User: The target is a DP-EP family protein from Gilvimarinus.

Target sequence: MAKKTQNYELVVPKGGAQIVSIELSPQLPEKGSAQVWPMNGVGKKKSFQNITVAFDPESDADDRRYEKAVLVFHLKTDDKKGQWRFIEDGLIYAPGKGDTLHDIETRVAQDGCELVLTIHNFDDSNEDVDFSFVAMYRDNKSGEATIYTSADPGVRVGRPPG

Starting binder sequence: EISEELRALLRQFERAKTREEKAKFLRELQRLMNSNEGFEFEERGNEIRIRGPPEFSDILESLFRFFVYFFFRRRR

Backbone model:
């Protein structure tokens, strides 16, 4: 049976804002291949692999000025063998997308255990932007640290067709 | 009017020192907003959705920032 990717869609209310808190489970590569890093809402059991953030197509300039989605990612890890931490911006843009970077703010906090991603809707010509997660894994035994990225875009920002 | 009531709740929210106190003011805020046309406040555990008329956006932005910092991020 082909494994189906579960997508979590956030539709920001017109002229409003939405906050969601998410646990992110980083994964070591398998045989050198990057893996999808699954997610779940804090306190929720349902797993998903992608988040889509969409803004209301009827928003006007006054609405867009204040519209935003805030995603708070908490690393959900088993620290027995090593420790994961977000580094730098915590995200990278997926190849071939994302030239509206002024709508995107990131903050890595709590010693790298938390990533706050803020997505604005300032530009009415905003194109889809995809992100992959970036985190460092430090092996407890050797002390060696390696930077990994998630396999697929974890977050997609788009505007519904108007 | 509702602008003054929202500002008063924001100040009370800022002064509250415990999560219990902040939760009380969150419930008061929800009641206020949902009783006024053009406002929407929905809370579902790991998620808050908020909307209001554009002229209230600065106040709502301030409240939104406090929700992020006090309810959705870890604190030490």

Model: All structures and binding effects discussed here are computed predictions, not measurements.

User: The first candidate makes two replacements in the binder, S35A in helix 2 and G52V in a loop. What happens?

Model: Predicted binding is reduced, with no reliable pose. S35 has no steady target contact and G52 only grazes target G15, so the contacts do not explain the loss. The starting design remains the parent sequence.

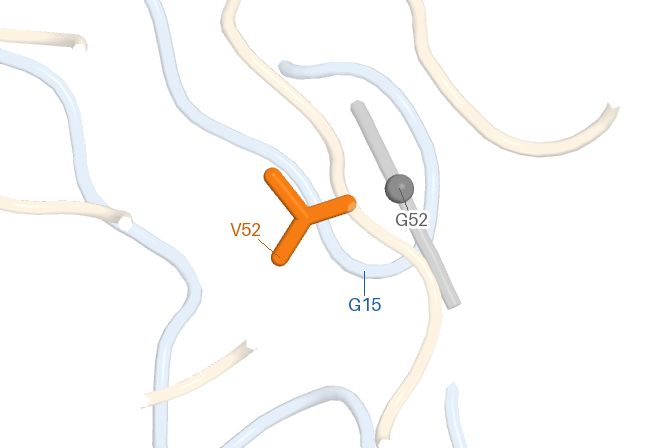
G52V overlaid on the earlier pose near target G15, with the old side chain gray, the new one orange and target residues blue. Only one of the repeated predictions is pictured each time, with dashes for its possible hydrogen bonds; only those that persist from model to model count as bonds in the text.

User: What about F64V and F67S, both in helix 3?

Model: They improve predicted binding and enter the parent sequence. F64 lies against target A17, Q18, I19, K68 and V70, whereas valine keeps only A17 and I19. Position 67 just brushes target I19 either way. Removing two bulky rings may let the helix settle more comfortably.

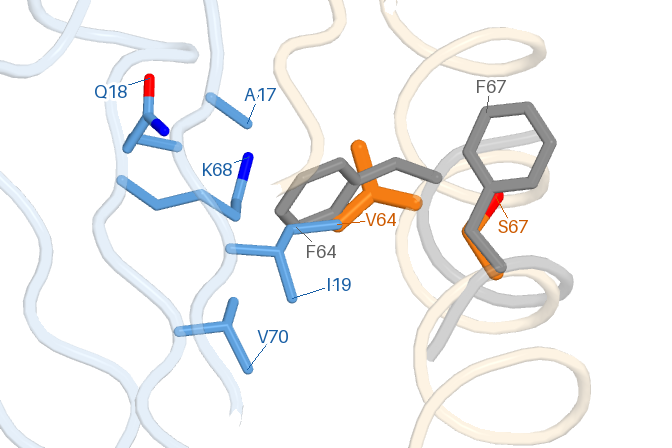
F64V and F67S with target A17, Q18, I19, K68 and V70.

User: And the loop replacements N46P and R74K?

Model: Predicted binding is reduced. Proline keeps the backbone hydrogen bond to target S21 and nestles against V20, G41 and K44, but loses asparagine's side-chain bond to S21. Lysine gives up R74's contact with target H74 and its hydrogen bond to the L75 backbone. Either loss could matter.

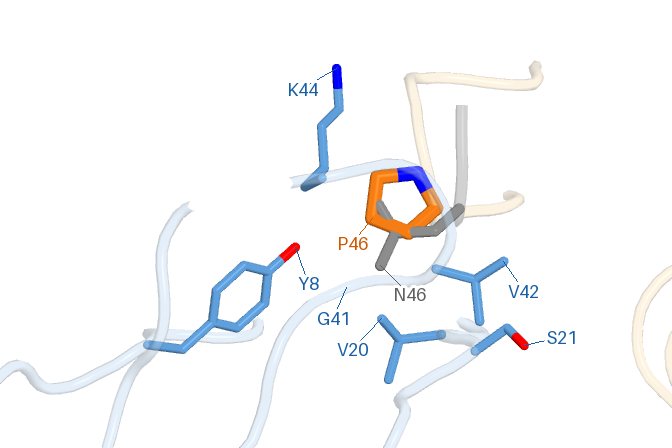
N46P with target V20, S21, G41 and K44.

User: How do E47N in strand 2 and V64Y in helix 3 fare?

Model: Predicted binding is greatly reduced, and no dependable pose emerges. The shorter asparagine may not reach target Y8 and Q18, which E47 hydrogen-bonds to. Tyrosine puts bulk and a hydroxyl where valine meets target A17 and I19.

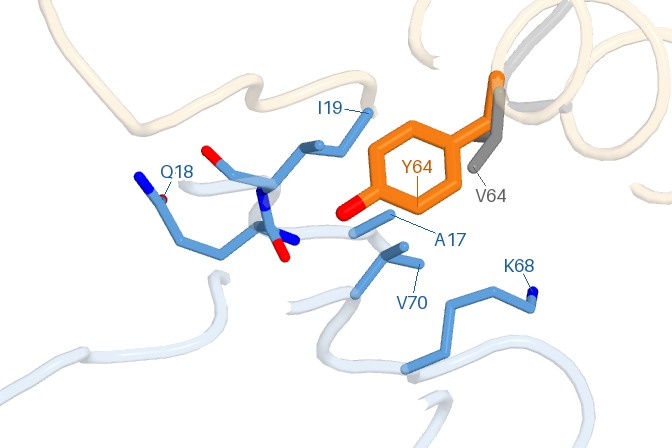
V64Y overlaid on the earlier pose near target A17, I19 and K68.

User: What do G45I in a loop and E61M in helix 3 do?

Model: They sharply reduce predicted binding, leaving the pose uncertain. G45 has no steady target contact, though its flexibility may suit the loop. Methionine removes a negative charge that sits near target K68.

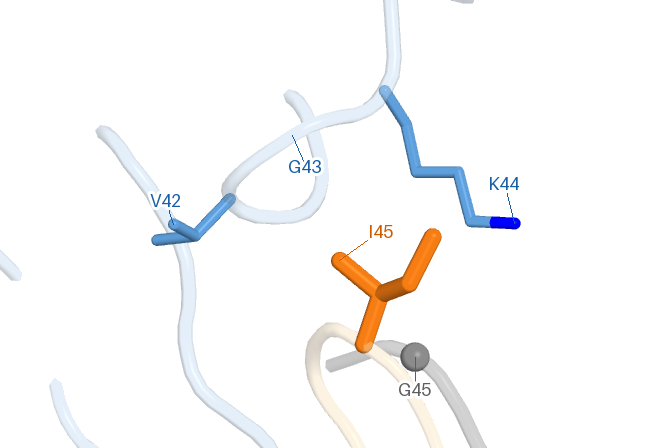
G45I with target V42, G43 and K44.

User: What about R51Y in strand 2 with V68I in helix 3?

Model: Predicted binding is essentially unchanged, so the parent sequence stays. Position 51 moves from target G16 to P13, and position 68 trades target I19 and V70 for V72, one hydrophobic contact for another. Binder E61 also forms a salt bridge with target K68.

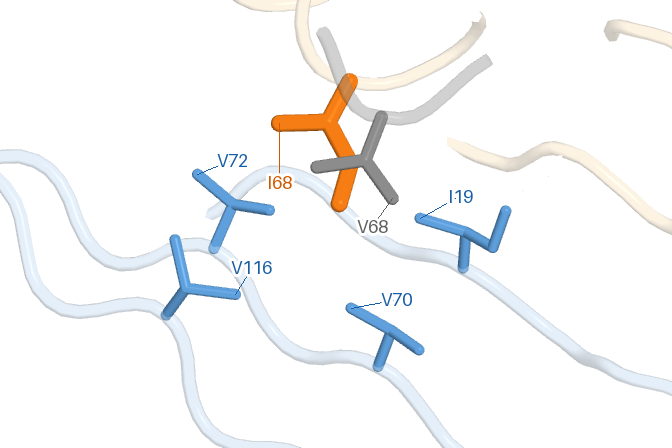
V68I with target I19, V70 and V72.

User: And I50V in strand 2 with F72Y in a loop?

Model: Predicted binding is much reduced, without a trustworthy pose. I50 pairs with target A17 through its backbone, which valine could also do. F72 rests on target I19, V20, S21 and V72, a mostly nonpolar patch that may not accommodate a hydroxyl.

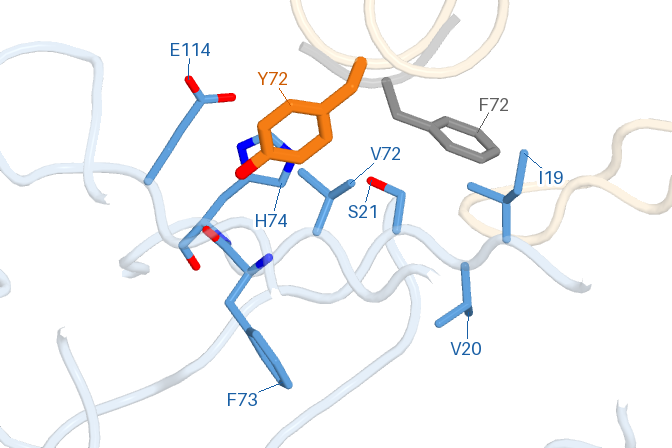
F72Y overlaid on the earlier pose near target I19, V20, S21 and V72.

User: How about E4R in helix 1 and S57H in helix 3?

Model: Predicted binding is improved, and both join the parent sequence. Position 4 makes no steady target contact either way. Histidine, like serine, lies against target Y66, but binder L60 and E61 now touch that ring too, and L60's backbone hydrogen-bonds to it. This fuller enclosure may explain the gain.

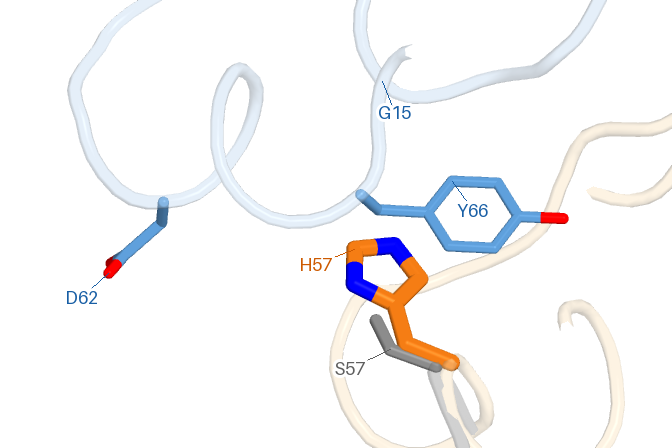
S57H with target G15, D62 and Y66.

User: What follows from E47Y and R49K in strand 2?

Model: Predicted binding is heavily reduced. The two positions still touch target V20 and P13, respectively, but E47's hydrogen bonds to target Y8 and Q18 vanish, as does R49's to Q18. Packing alone seems insufficient here.

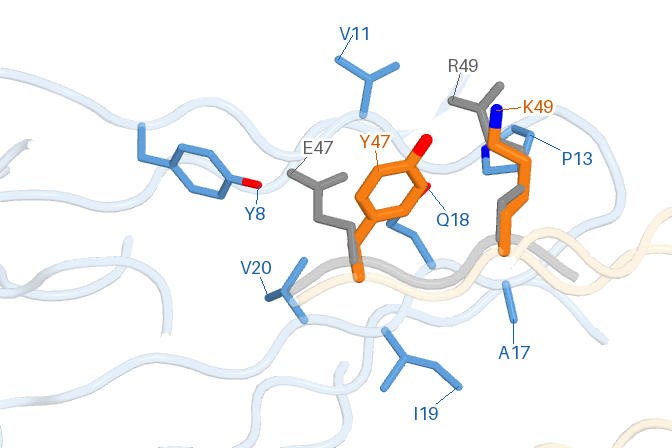
E47Y and R49K with target Y8, P13, Q18 and V20.

User: And R51P with E61K?

Model: The pair greatly reduces predicted binding and yields no credible pose. Proline, replacing an arginine that touches target G16, may distort the strand. Lysine turns E61's salt bridge with target K68 into a likely repulsion.

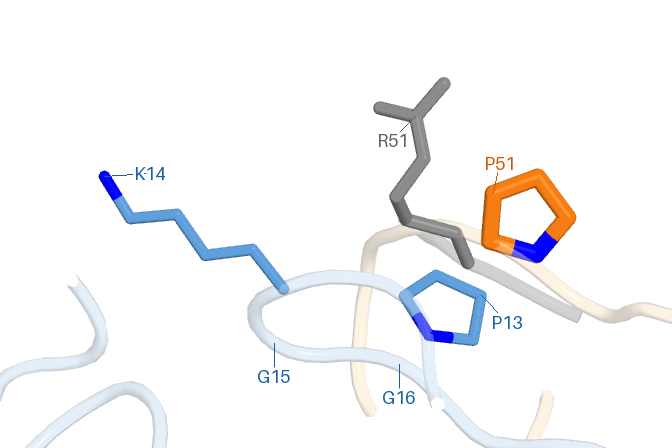
R51P with target P13, K14, G15 and G16.

User: What about N46H and E47R?

Model: Predicted binding is reduced. Histidine keeps the backbone pairing with target S21, loses the side-chain bond there and gains one to target Y8. That apparently cannot offset arginine dropping E47's bonds to target Y8 and Q18, or binder R49 also losing its bond to Q18.

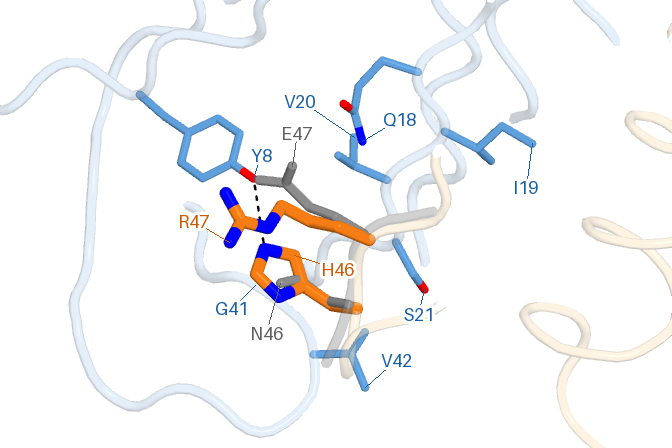
N46H and E47R with target Y8, Q18, V20 and S21.

User: How do E47L and E61W compare with the parent sequence?

Model: They reduce predicted binding. Leucine still touches target V20 but cannot hydrogen-bond to Y8 or Q18. Tryptophan leans on target K68, giving up the salt bridge and the Y66 contact. Hydrophobic contact appears a poor substitute for these polar interactions.

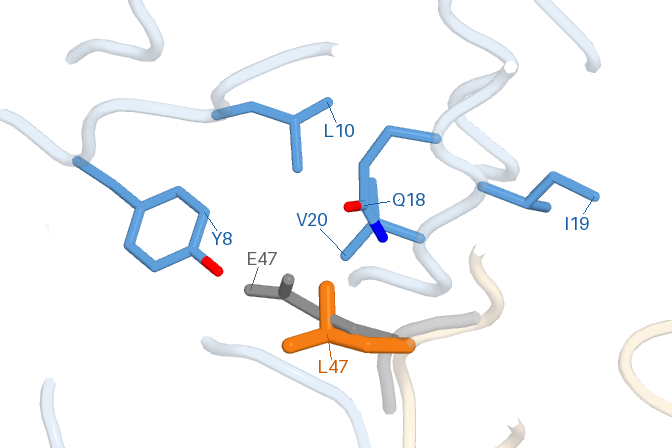
E47L with target Y8, Q18 and V20.

User: And N46V with E61Y?

Model: Predicted binding is steeply reduced, and the pose is unresolved. Valine cannot make N46's side-chain bond to the backbone of target S21, and tyrosine removes the acid facing target K68. Their separate effects are unknown.

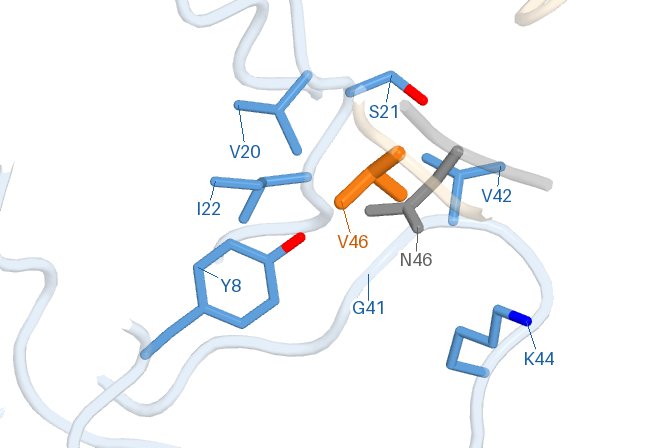
N46V overlaid on the earlier pose near target S21, G41 and V42.

User: What happens with H57S and, at the binder's tail, R76Q?

Model: Predicted binding is reduced despite new hydrogen bonds from serine to target Y66 and from glutamine, unlike R76, to target Q110. Binder L60 loses its hold on Y66, which suggests that histidine helps seat this end of helix 3.

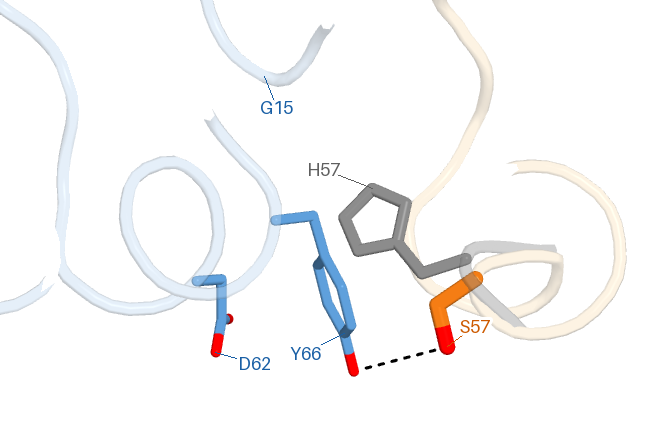
H57S with target G15, D62 and Y66.

User: What about the loop replacements G52V and F72I?

Model: Predicted binding is greatly improved, and this becomes the parent sequence. Position 52 still only skims target G15. Position 72 leaves target I19, V20, S21, V72 and H74 for Q110 and V116, while binder I50 gains contact with target I19 and N46 bonds to target Y8. The end of helix 3 may find a better seat. G52V's earlier setback evidently depends on its partner or background.

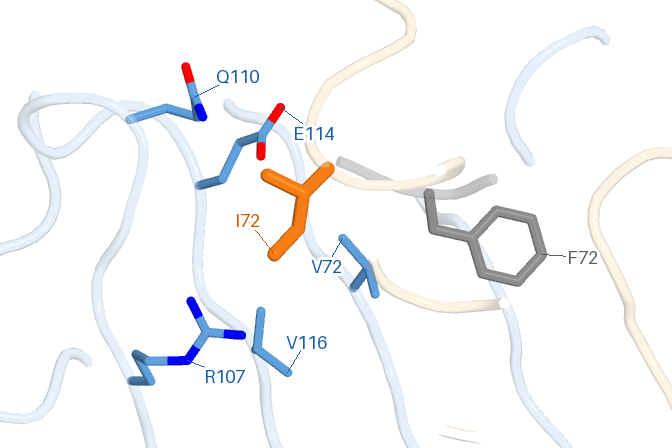
F72I, with the old binder overlaid on the new pose, near target V72, Q110 and V116.

User: And E47Q with S67F?

Model: Predicted binding is markedly reduced, although glutamine keeps E47's bonds to target Y8 and Q18. Phenylalanine makes less contact with target I19 than serine does, binder I50 loses I19, and binder F71 loses its backbone bond to target H74. The ring may displace the helix, or the lost charge may matter.

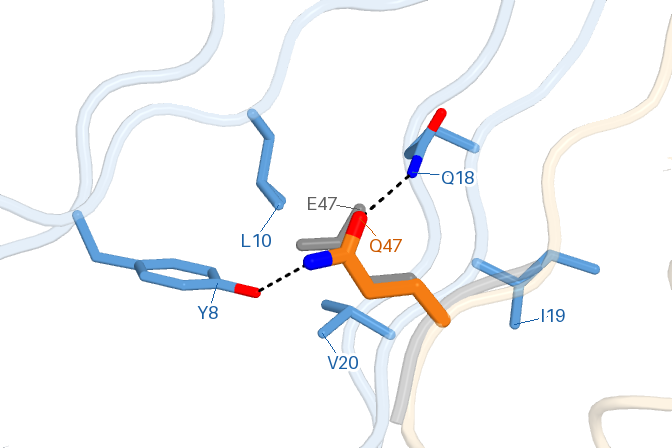
E47Q with target Y8, Q18 and V20.

User: How do N46P and R49T fare?

Model: They improve predicted binding and pass into the parent sequence. Proline gives up asparagine's bonds to target Y8 and S21, but keeps the backbone pairing and fits against target V20, G41 and K44. Threonine, well suited to strands, retains R49's packing on target P13 and Q18 and adds a hydrogen bond to Q18. Proline's earlier loss may therefore reflect R74K or a different background.

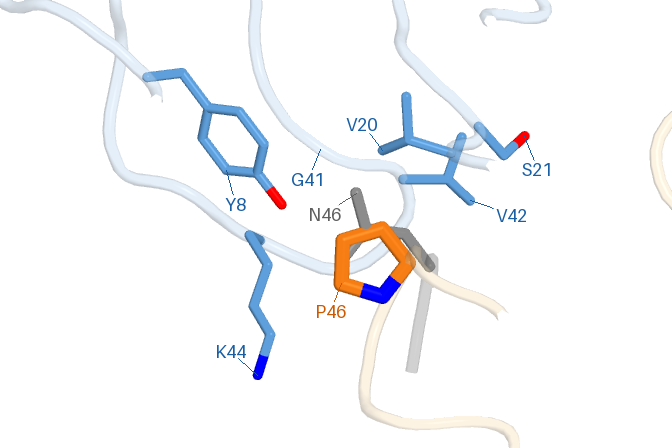
N46P with target V20, S21, G41 and K44.

User: What about I72A and R76Y?

Model: Predicted binding is reduced. I72 fits against target Q110, E114 and V116, whereas alanine only grazes that area. Position 76 makes no steady contact either way, so the lost isoleucine packing is the likelier cause.

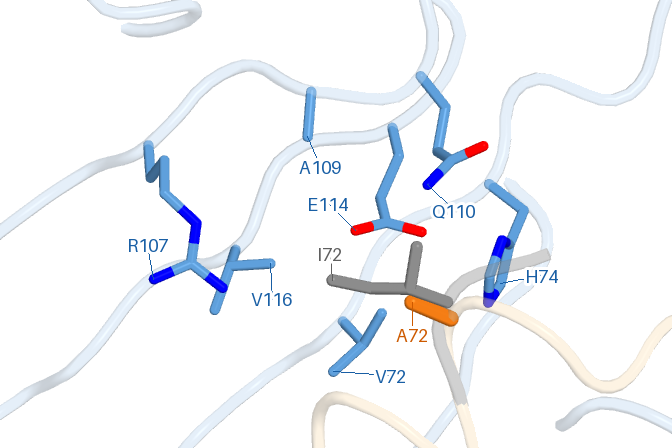
I72A with target Q110, E114 and V116.

User: And R51Q with E61D?

Model: Predicted binding is about the same, so neither is kept. Glutamine swaps R51's contact with target P13 for a hydrogen bond to the K14 backbone. Aspartate forms a salt bridge with target K68, which E61 only just reaches. Losing binder I50's contact with target I19 may offset these gains.

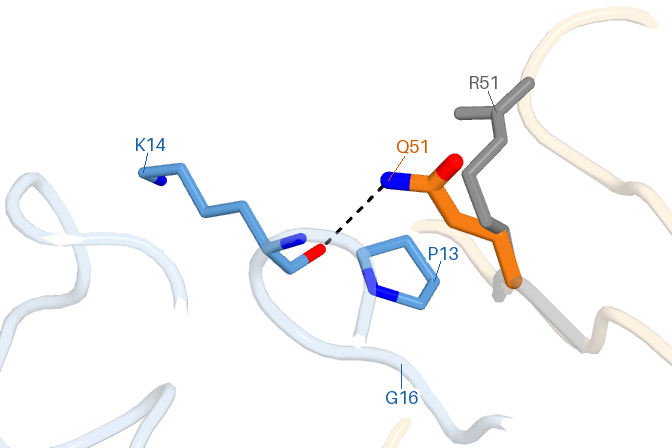
R51Q with target P13, K14 and G16.

User: Which design is best overall, and what does this target want?

Model: The best carries E4R, N46P, R49T, G52V, S57H, F64V, F67S and F72I. Its predicted binding is greatly improved over the start, and its modelled interface is confident.

Final sequence: EISRELRALLRQFERAKTREEKAKFLRELQRLMNSNEGFEFEERGPEITIRVPPEFHDILESLVRFSVYFFIRRRR

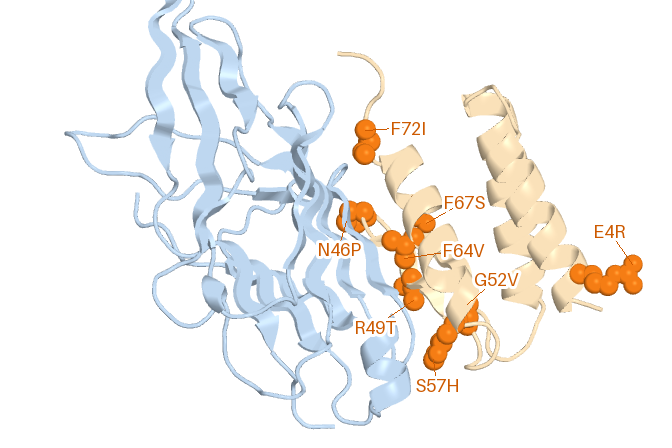
The final complex, with the target pale blue, the binder pale orange and side chains that differ from the start as orange spheres.

Because the replacements come in pairs, individual preferences are inferences. The predictions favor backbone pairing of binder positions 46, 48 and 50 with target S21, I19 and A17. Along this stretch they favor proline at 46 together with threonine at 49, and glutamate at 47 bonding to target Y8 and Q18. Position 51 tolerates tyrosine or glutamine.

In helix 3 they favor H57 and L60 against target Y66, an acid at 61 near target K68, valine at 64 on target I19 and a small residue at 67. Hydrophobic binder residues V68, F71 and I72 cover target I19, V70, V72 and V116, while binder R73 forms a salt bridge with target E23.

The predictions argue against replacing E47, removing the acid at 61, putting proline at 51, placing aromatic rings at 64 or 67, and using alanine or tyrosine at 72.